# Designing a minibinder against a cupin domain protein

The target is an (S)-ureidoglycine aminohydrolase cupin domain-containing protein from Chloroflexota.

Target sequence: MSNQDGLIRSIDPHSAVLDSWPITERDILQGTPAASGKVLWQSDNQCLLNGVWSCTPGSFEFDFTWDETIYFINGRVEISDESGHSQIYNGGDYIHITKGTKTVWKVKQKILKVFYIRSDDPVVF

Starting minibinder: SLERFIRRLYRMARETRRLIASGSPRAPMKAQEFHRDLARLERRYEENPEAKEAFEELLRIHREIARELAEARRRRHHHQ

Here is the predicted structure of the unmutated complex.
């Protein structure tokens, strides 16, 4: 209640209790990646939101229906797209994924990230 | 086929709304699956008039689902 309803909101990503955000089984390619997260703020029209996300090792597909800016706090993940681009990201990396990108995530070490989503349509969690 | 894909999207939307109504914790994940599959309809069949008509209606349904999920979340949070 306290820090979620004010004009200034905060989460400590290192100690926040994250809710289970399970990855759809049909999208899992390898292992048992388990994702969790928490929304810090979402706009009234539900099209803008930010928060914290974490994921254990494993591989999965994710088709972005929104623009997402990500800062990786820690962990190691290889992210590839349809063009054949593939890159490994680690803690400290700051990236943007544009709506329409079809990705494969290969989480090598547990990820902790903060994100900001901008969407043309409401985003649900 | 296109017709089969559209029918599946309508089924997914109905299932999602049932989960919301029952207070199921699975509702947000199902709503996400619906929205992603809806985007695939648009991408794969973007020049097909039947697909465009279905996409516009299903997108309106997605907006309704998003409002219903937000309302359900508020009901679970007690305001006294």

Every structure and every change in binding described here comes from prediction, and none from measurement.

## 1. F55->Y

Binder F55, in helix 3, makes no steady contact with the target, so what can F55->Y and its extra hydroxyl do?

The modelled interface improves, and the swap joins the parent sequence, the best design so far, on which each step builds. Y55 only grazes target D121. Elsewhere, binder M29 and E33 gain packing against target T24 and R26 respectively, and binder E42 pairs with target K99. The benefit may therefore be indirect, coming from how the helices settle.

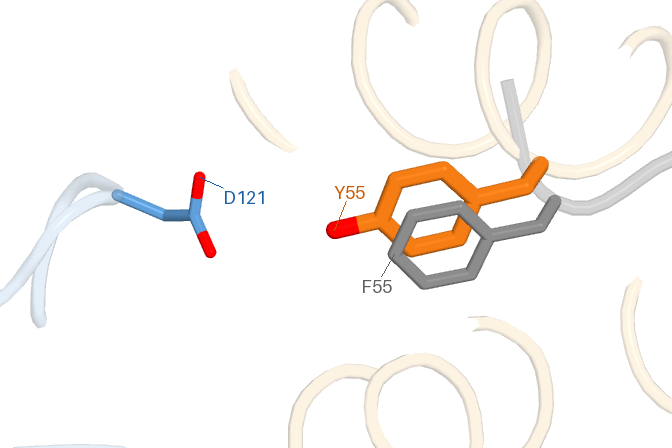
F55->Y near target D121, with the old side chain in gray, the new one in orange and target residues in blue. Here and below, any dashes link polar atoms that lie close in one sampled model; the text follows the consensus of the predictions, so the two can differ.

## 2. E33->D

In helix 2, E33 hydrogen-bonds to target T24 and packs against T24 and R26. What happens when E33->D keeps the charge on a shorter side chain?

The modelled interface deteriorates sharply, so E33 stays. D33 holds on to T24 but no longer packs against R26. Binder M29 also loses T24, while A31 and Q32 lose their packing on target V124. Glutamate's extra reach probably lets the helix sit where its neighbours fit too.

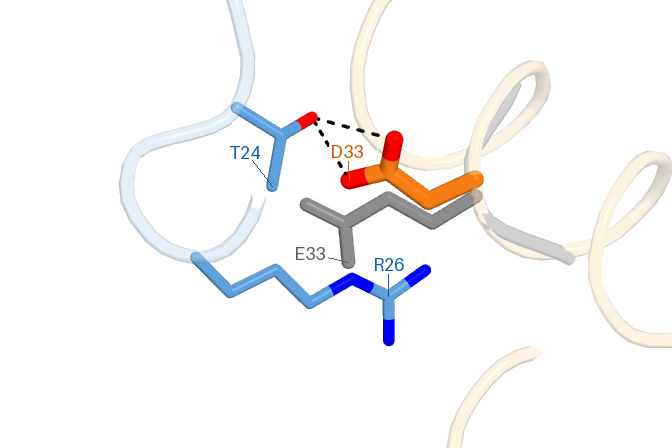
E33->D beside target T24 and R26.

## 3. H62->N and A66->L

In helix 3, H62 hydrogen-bonds to the backbone of target P122. A66 rests against that proline and makes a backbone hydrogen bond to target Q46. How does the binder take H62->N together with A66->L?

The modelled interface deteriorates severely, and neither swap is kept. The binder has no reliable placement, so there are no new contacts to read. Losing the ring or adding bulk could be responsible, and this step cannot separate the two.

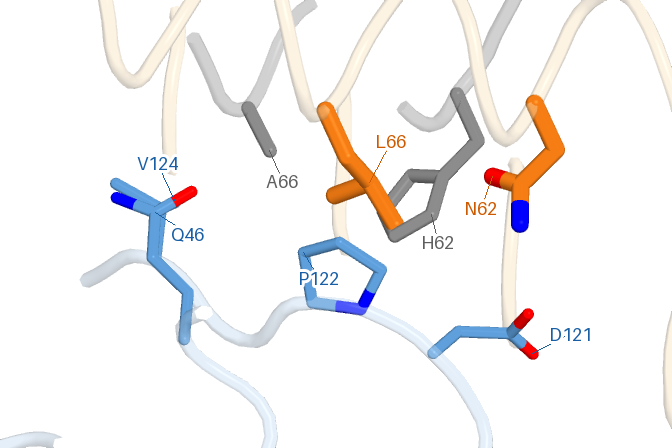
H62->N and A66->L with target Q46, D121, P122 and V124.

## 4. H62->Y

With H62->Y, a larger aromatic ring replaces the histidine that bonds to target P122. Which way does this go?

The modelled interface improves, and Y62 enters the parent sequence. It keeps the backbone hydrogen bond and also packs on P122, a natural pairing since aromatic faces sit well against proline rings. Binder H35 and R63 gain contacts with target D121. These additions seem to outweigh the packing lost by binder A31 and Q32 on target V124, and by A39 on target T65.

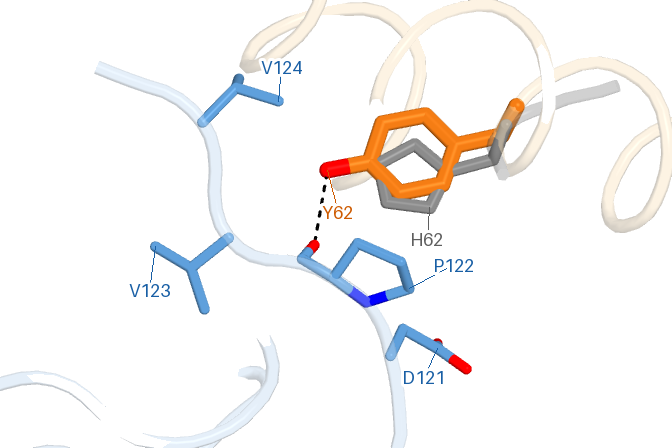
H62->Y beside target D121 to V124.

## 5. Y62->N

Y62 both hydrogen-bonds to target P122 and packs against it. What does the small, polar amide of Y62->N make of that site?

A large deterioration of the modelled interface follows, and tyrosine remains. N62 hardly reaches D121 or P122. Binder R36 gains a hydrogen bond to target T24, but R43 and R63 lose their salt bridges and R73 its packing on target F125. Asparagine is probably too short to do either of tyrosine's jobs.

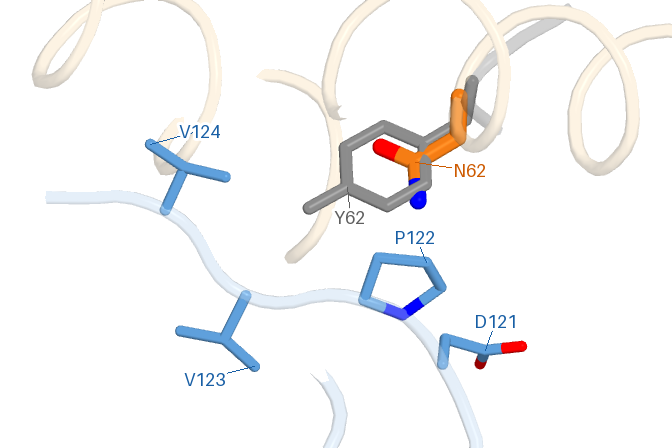
Y62->N beside target D121 to V124.

## 6. M29->I

Binder M29, in helix 2, lies against target P22. How does a branched hydrophobic residue compare in M29->I?

The modelled interface is essentially unchanged, so the parent sequence keeps M29. I29 packs on both P22 and T24, while the salt bridges from binder R43 to target D63 and from binder R63 to target D121 drop out. Either greasy side chain seems able to cover this patch.

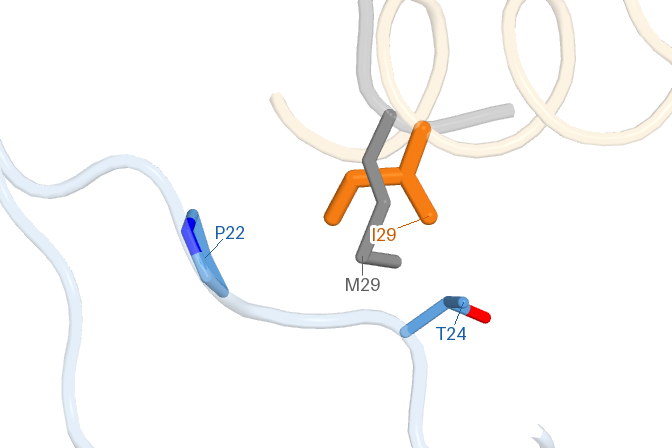
M29->I with target P22 and T24.

## 7. A66->K

Binder A66 sits against target P122, with its backbone bonded to Q46. What comes of placing a long, positive side chain there with A66->K?

The modelled interface deteriorates drastically, and the swap is dropped. No trustworthy pose emerges to show contacts. A likely explanation is that helix 3 approaches the target too closely here to accommodate lysine.

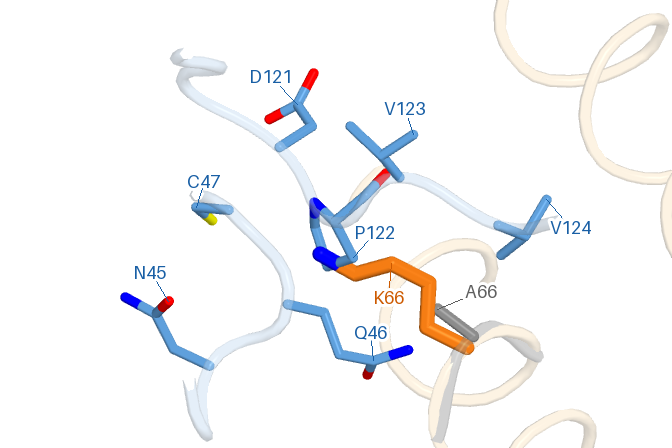
A66->K laid onto the parent's pose, among target N45 to C47 and D121 to V124.

## 8. R73->K

Farther along helix 3, R73 packs on F125, the last residue of the target chain. Does it matter which base sits here, as R73->K asks?

The modelled interface holds level, and R73 is retained. K73 hydrogen-bonds to the backbone of F125 instead of packing on it. Both residues are long, positive hydrogen-bond donors, which may be all this position needs.

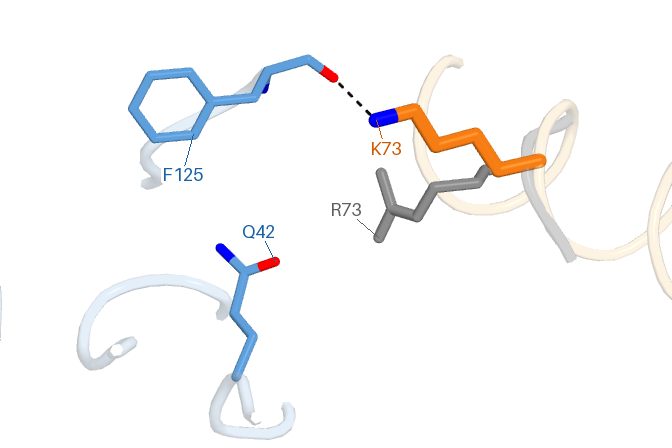
R73->K with target Q42 and F125.

## 9. Q32->E

Q32, in helix 2, hydrogen-bonds to the backbone of target V124. What is the effect of turning its amide into an acid with Q32->E?

The modelled interface stays much the same, and the swap is not adopted. E32 lacks the hydrogen bond and only brushes target F62, W66 and V124. That bond apparently contributes little on its own.

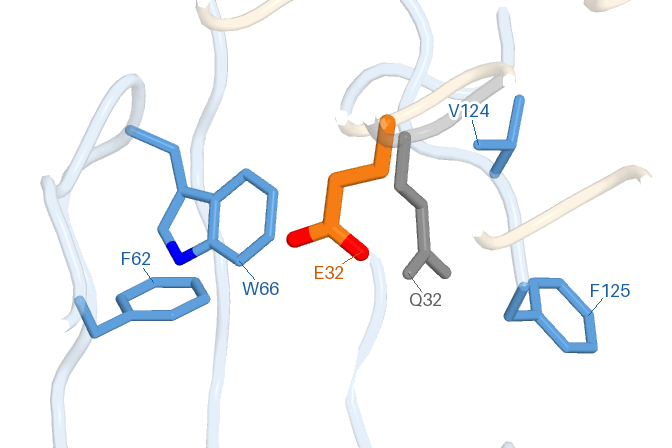
Q32->E near target F62, W66, V124 and F125.

## 10. R40->P

Binder R40 forms a salt bridge with target D63 and lies near the like-charged target R26. What does R40->P do in the middle of helix 2?

There is no appreciable change in the modelled interface, and R40 stays. P40 has no lasting target contact, and binder R43 also loses its bridge to D63. Removing a repulsion may offset the lost attraction. Proline usually strains a helix, however, and the contacts do not explain why it is tolerated.

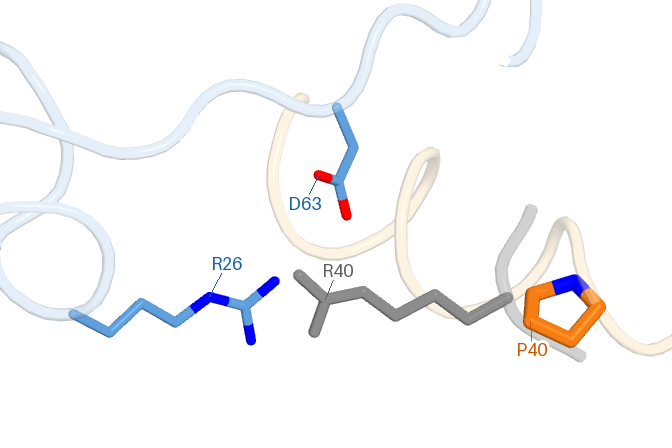
R40->P with target R26 and D63.

## 11. R36->N

One turn earlier, binder R36 pairs with target D27 while also lying near target R26. How does R36->N play out?

The modelled interface deteriorates, leaving the parent sequence as it was. N36 makes only glancing contact with target T65, and the bridge to D27 is gone. Binder R43 loses target D63 too, but that also happens in neutral steps, so the D27 pairing is the likelier loss to matter.

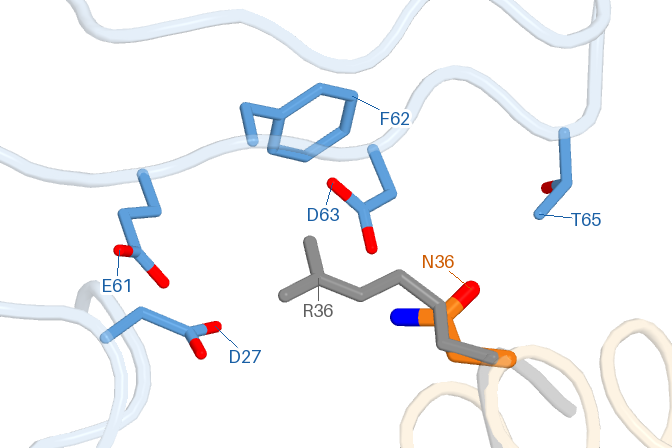
R36->N with target D27, E61 to D63 and T65.

## 12. A66->Y

Binder A66 offers target P122 just a methyl group and bonds to Q46 through its backbone. What does an aromatic ring bring in A66->Y?

The modelled interface deteriorates markedly, so alanine stays. Y66 hydrogen-bonds to Q46 and packs on Q46, P122, V123 and V124. Binder H35 gains a bond to target T65, while R73 loses its packing on F125. More contacts need not mean a better fit: as with lysine, the bulk probably keeps helix 3 from seating closely.

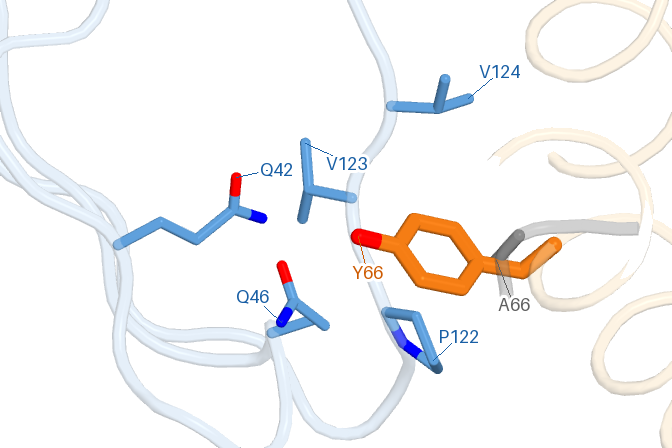
A66->Y with target Q42, Q46 and P122 to V124.

## 13. A31->Q

In helix 2, A31 just skims target V124. What will a longer, polar side chain do after A31->Q?

Here the modelled interface deteriorates, and the swap is discarded. Q31 finds no steady partner. Binder P28, Q32 and H35 pick up contacts with target V124, F125 and T65 respectively, and R43 loses its salt bridge. These shifts give no clear cause, though alanine may simply suit the helix better.

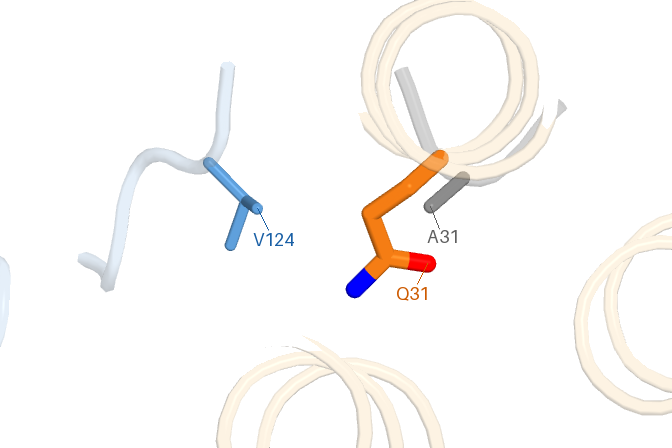
A31->Q near target V124.

## 14. P28->S and L59->E

P28 in helix 2 packs on target F125, and L59 in helix 3 lightly touches target D121. What results from combining P28->S with L59->E?

The pair makes the modelled interface deteriorate, and both swaps are left behind. S28 still packs on F125 and adds a hydrogen bond to its backbone. E59 brings a negative charge close to D121, and binder R43 loses its bridge to target D63. Repulsion between the acids is a plausible cause, but neither swap is tested alone.

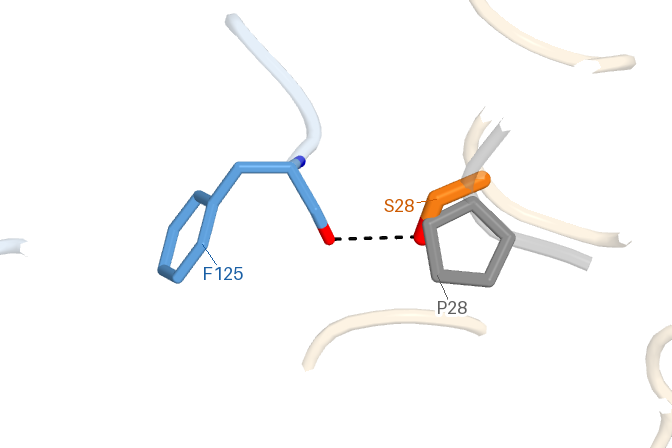
P28->S beside target F125.

## 15. L59->H

What if L59, with its faint contact to target D121, becomes a potential hydrogen-bond donor through L59->H?

The modelled interface neither improves nor deteriorates noticeably, so L59 remains. H59 bonds to D121 and packs against it, but binder R63 loses its salt bridge to the same aspartate. One partner seems merely to replace another.

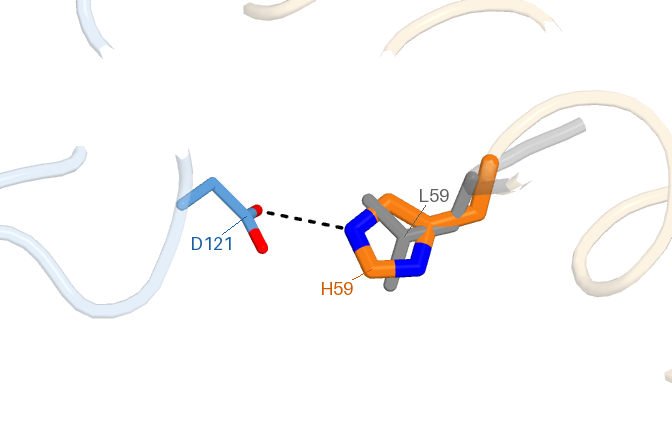
L59->H beside target D121.

## 16. Y62->W

Binder Y62 lays its ring on target P122 and bonds to its backbone. How does the larger ring system of Y62->W fare?

The modelled interface deteriorates steeply, and tyrosine keeps its place. W62 preserves both interactions with P122 and adds packing on V124. However, binder H35 loses its hydrogen bond and packing with target D121, and R43 loses target D63. The site appears size-selective, with asparagine too small and tryptophan large enough to disturb its neighbours.

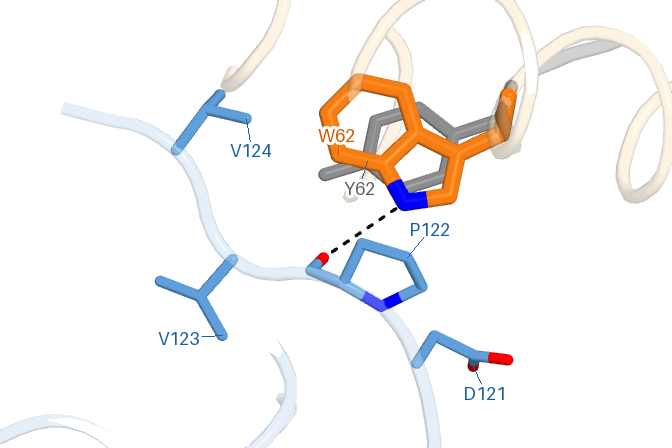
Y62->W beside target D121 to V124.

## 17. H35->Y and R40->E

In helix 2, H35 bonds to and packs on target D121, while R40 bridges to target D63 near the positive R26. What do H35->Y and R40->E do together?

The modelled interface improves, and both swaps pass into the parent sequence. Y35 keeps the D121 contacts and also packs on target T65. E40 forms a salt bridge with target K102, although binder R43 loses D63. Broader packing and a better charge match could each help, and neither can be credited separately.

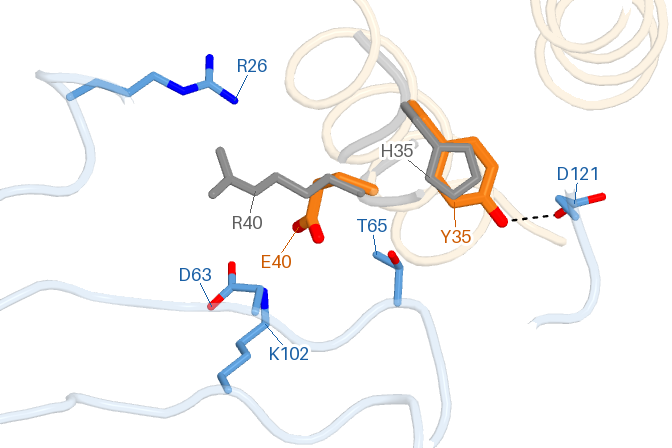
H35->Y and R40->E with target R26, D63, T65, K102 and D121.

## 18. M29->L and R73->K

Binder M29 now packs on target T24, and R73 both packs on target F125 and bonds to its backbone. What follows from M29->L with R73->K?

The modelled interface is about as before, and neither swap is carried forward. L29 covers P22 and T24, while K73 keeps the hydrogen bond without the packing. This agrees with steps 6 and 8, where both positions tolerate similar residues.

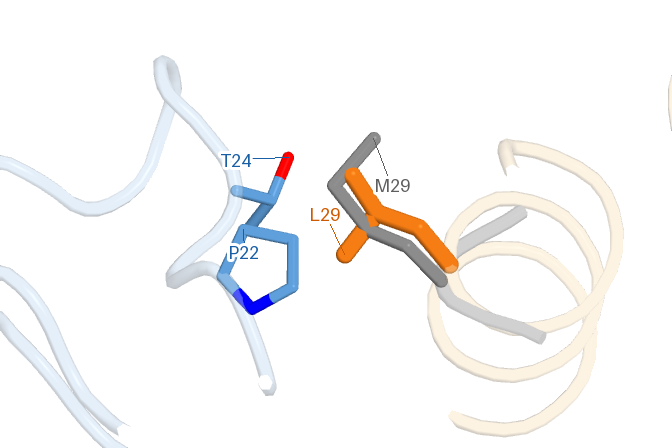
M29->L with target P22 and T24.

## What this target wants from a binder

The best design comes from step 17 and carries F55->Y, H62->Y, H35->Y and R40->E. Its interface is confidently modelled, and its predicted binding is far better than that of the starting design.

Final sequence: SLERFIRRLYRMARETRRLIASGSPRAPMKAQEFYRDLAELERRYEENPEAKEAYEELLRIYREIARELAEARRRRHHHQ

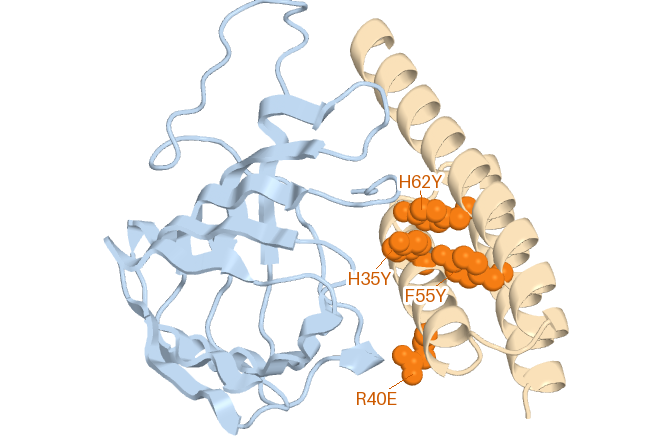
The whole final complex, with the target in pale blue, the binder in pale orange and side chains that differ from the start as orange spheres.

The predictions favor a close fit around the target's C-terminal loop, D121 to F125. Binder position 62 does best with tyrosine, which packs on P122 and bonds to its backbone, and position 66 with a small alanine. Binder Y35 and R63 engage D121, L69 covers V124, and P28 and R73 meet F125. Tyrosine is also preferred to phenylalanine at binder position 55, probably for indirect reasons.

Along helix 2, the predictions favor long side chains with matched charges: binder E33 against target T24 and R26, and R36 paired with target D27. Binder D37 pairs with target R26 and E40 with target K102, though D37 is never varied and the gain with E40 is shared with Y35. There is some latitude at binder positions 29 (methionine, isoleucine or leucine), 32 (glutamine or glutamate) and 73 (arginine or lysine).

The models argue against bulk at binder position 66, asparagine or tryptophan at 62, aspartate at 33, asparagine at 36 and glutamine at 31. Less certainly, they also disfavor an acid at 59, next to target D121.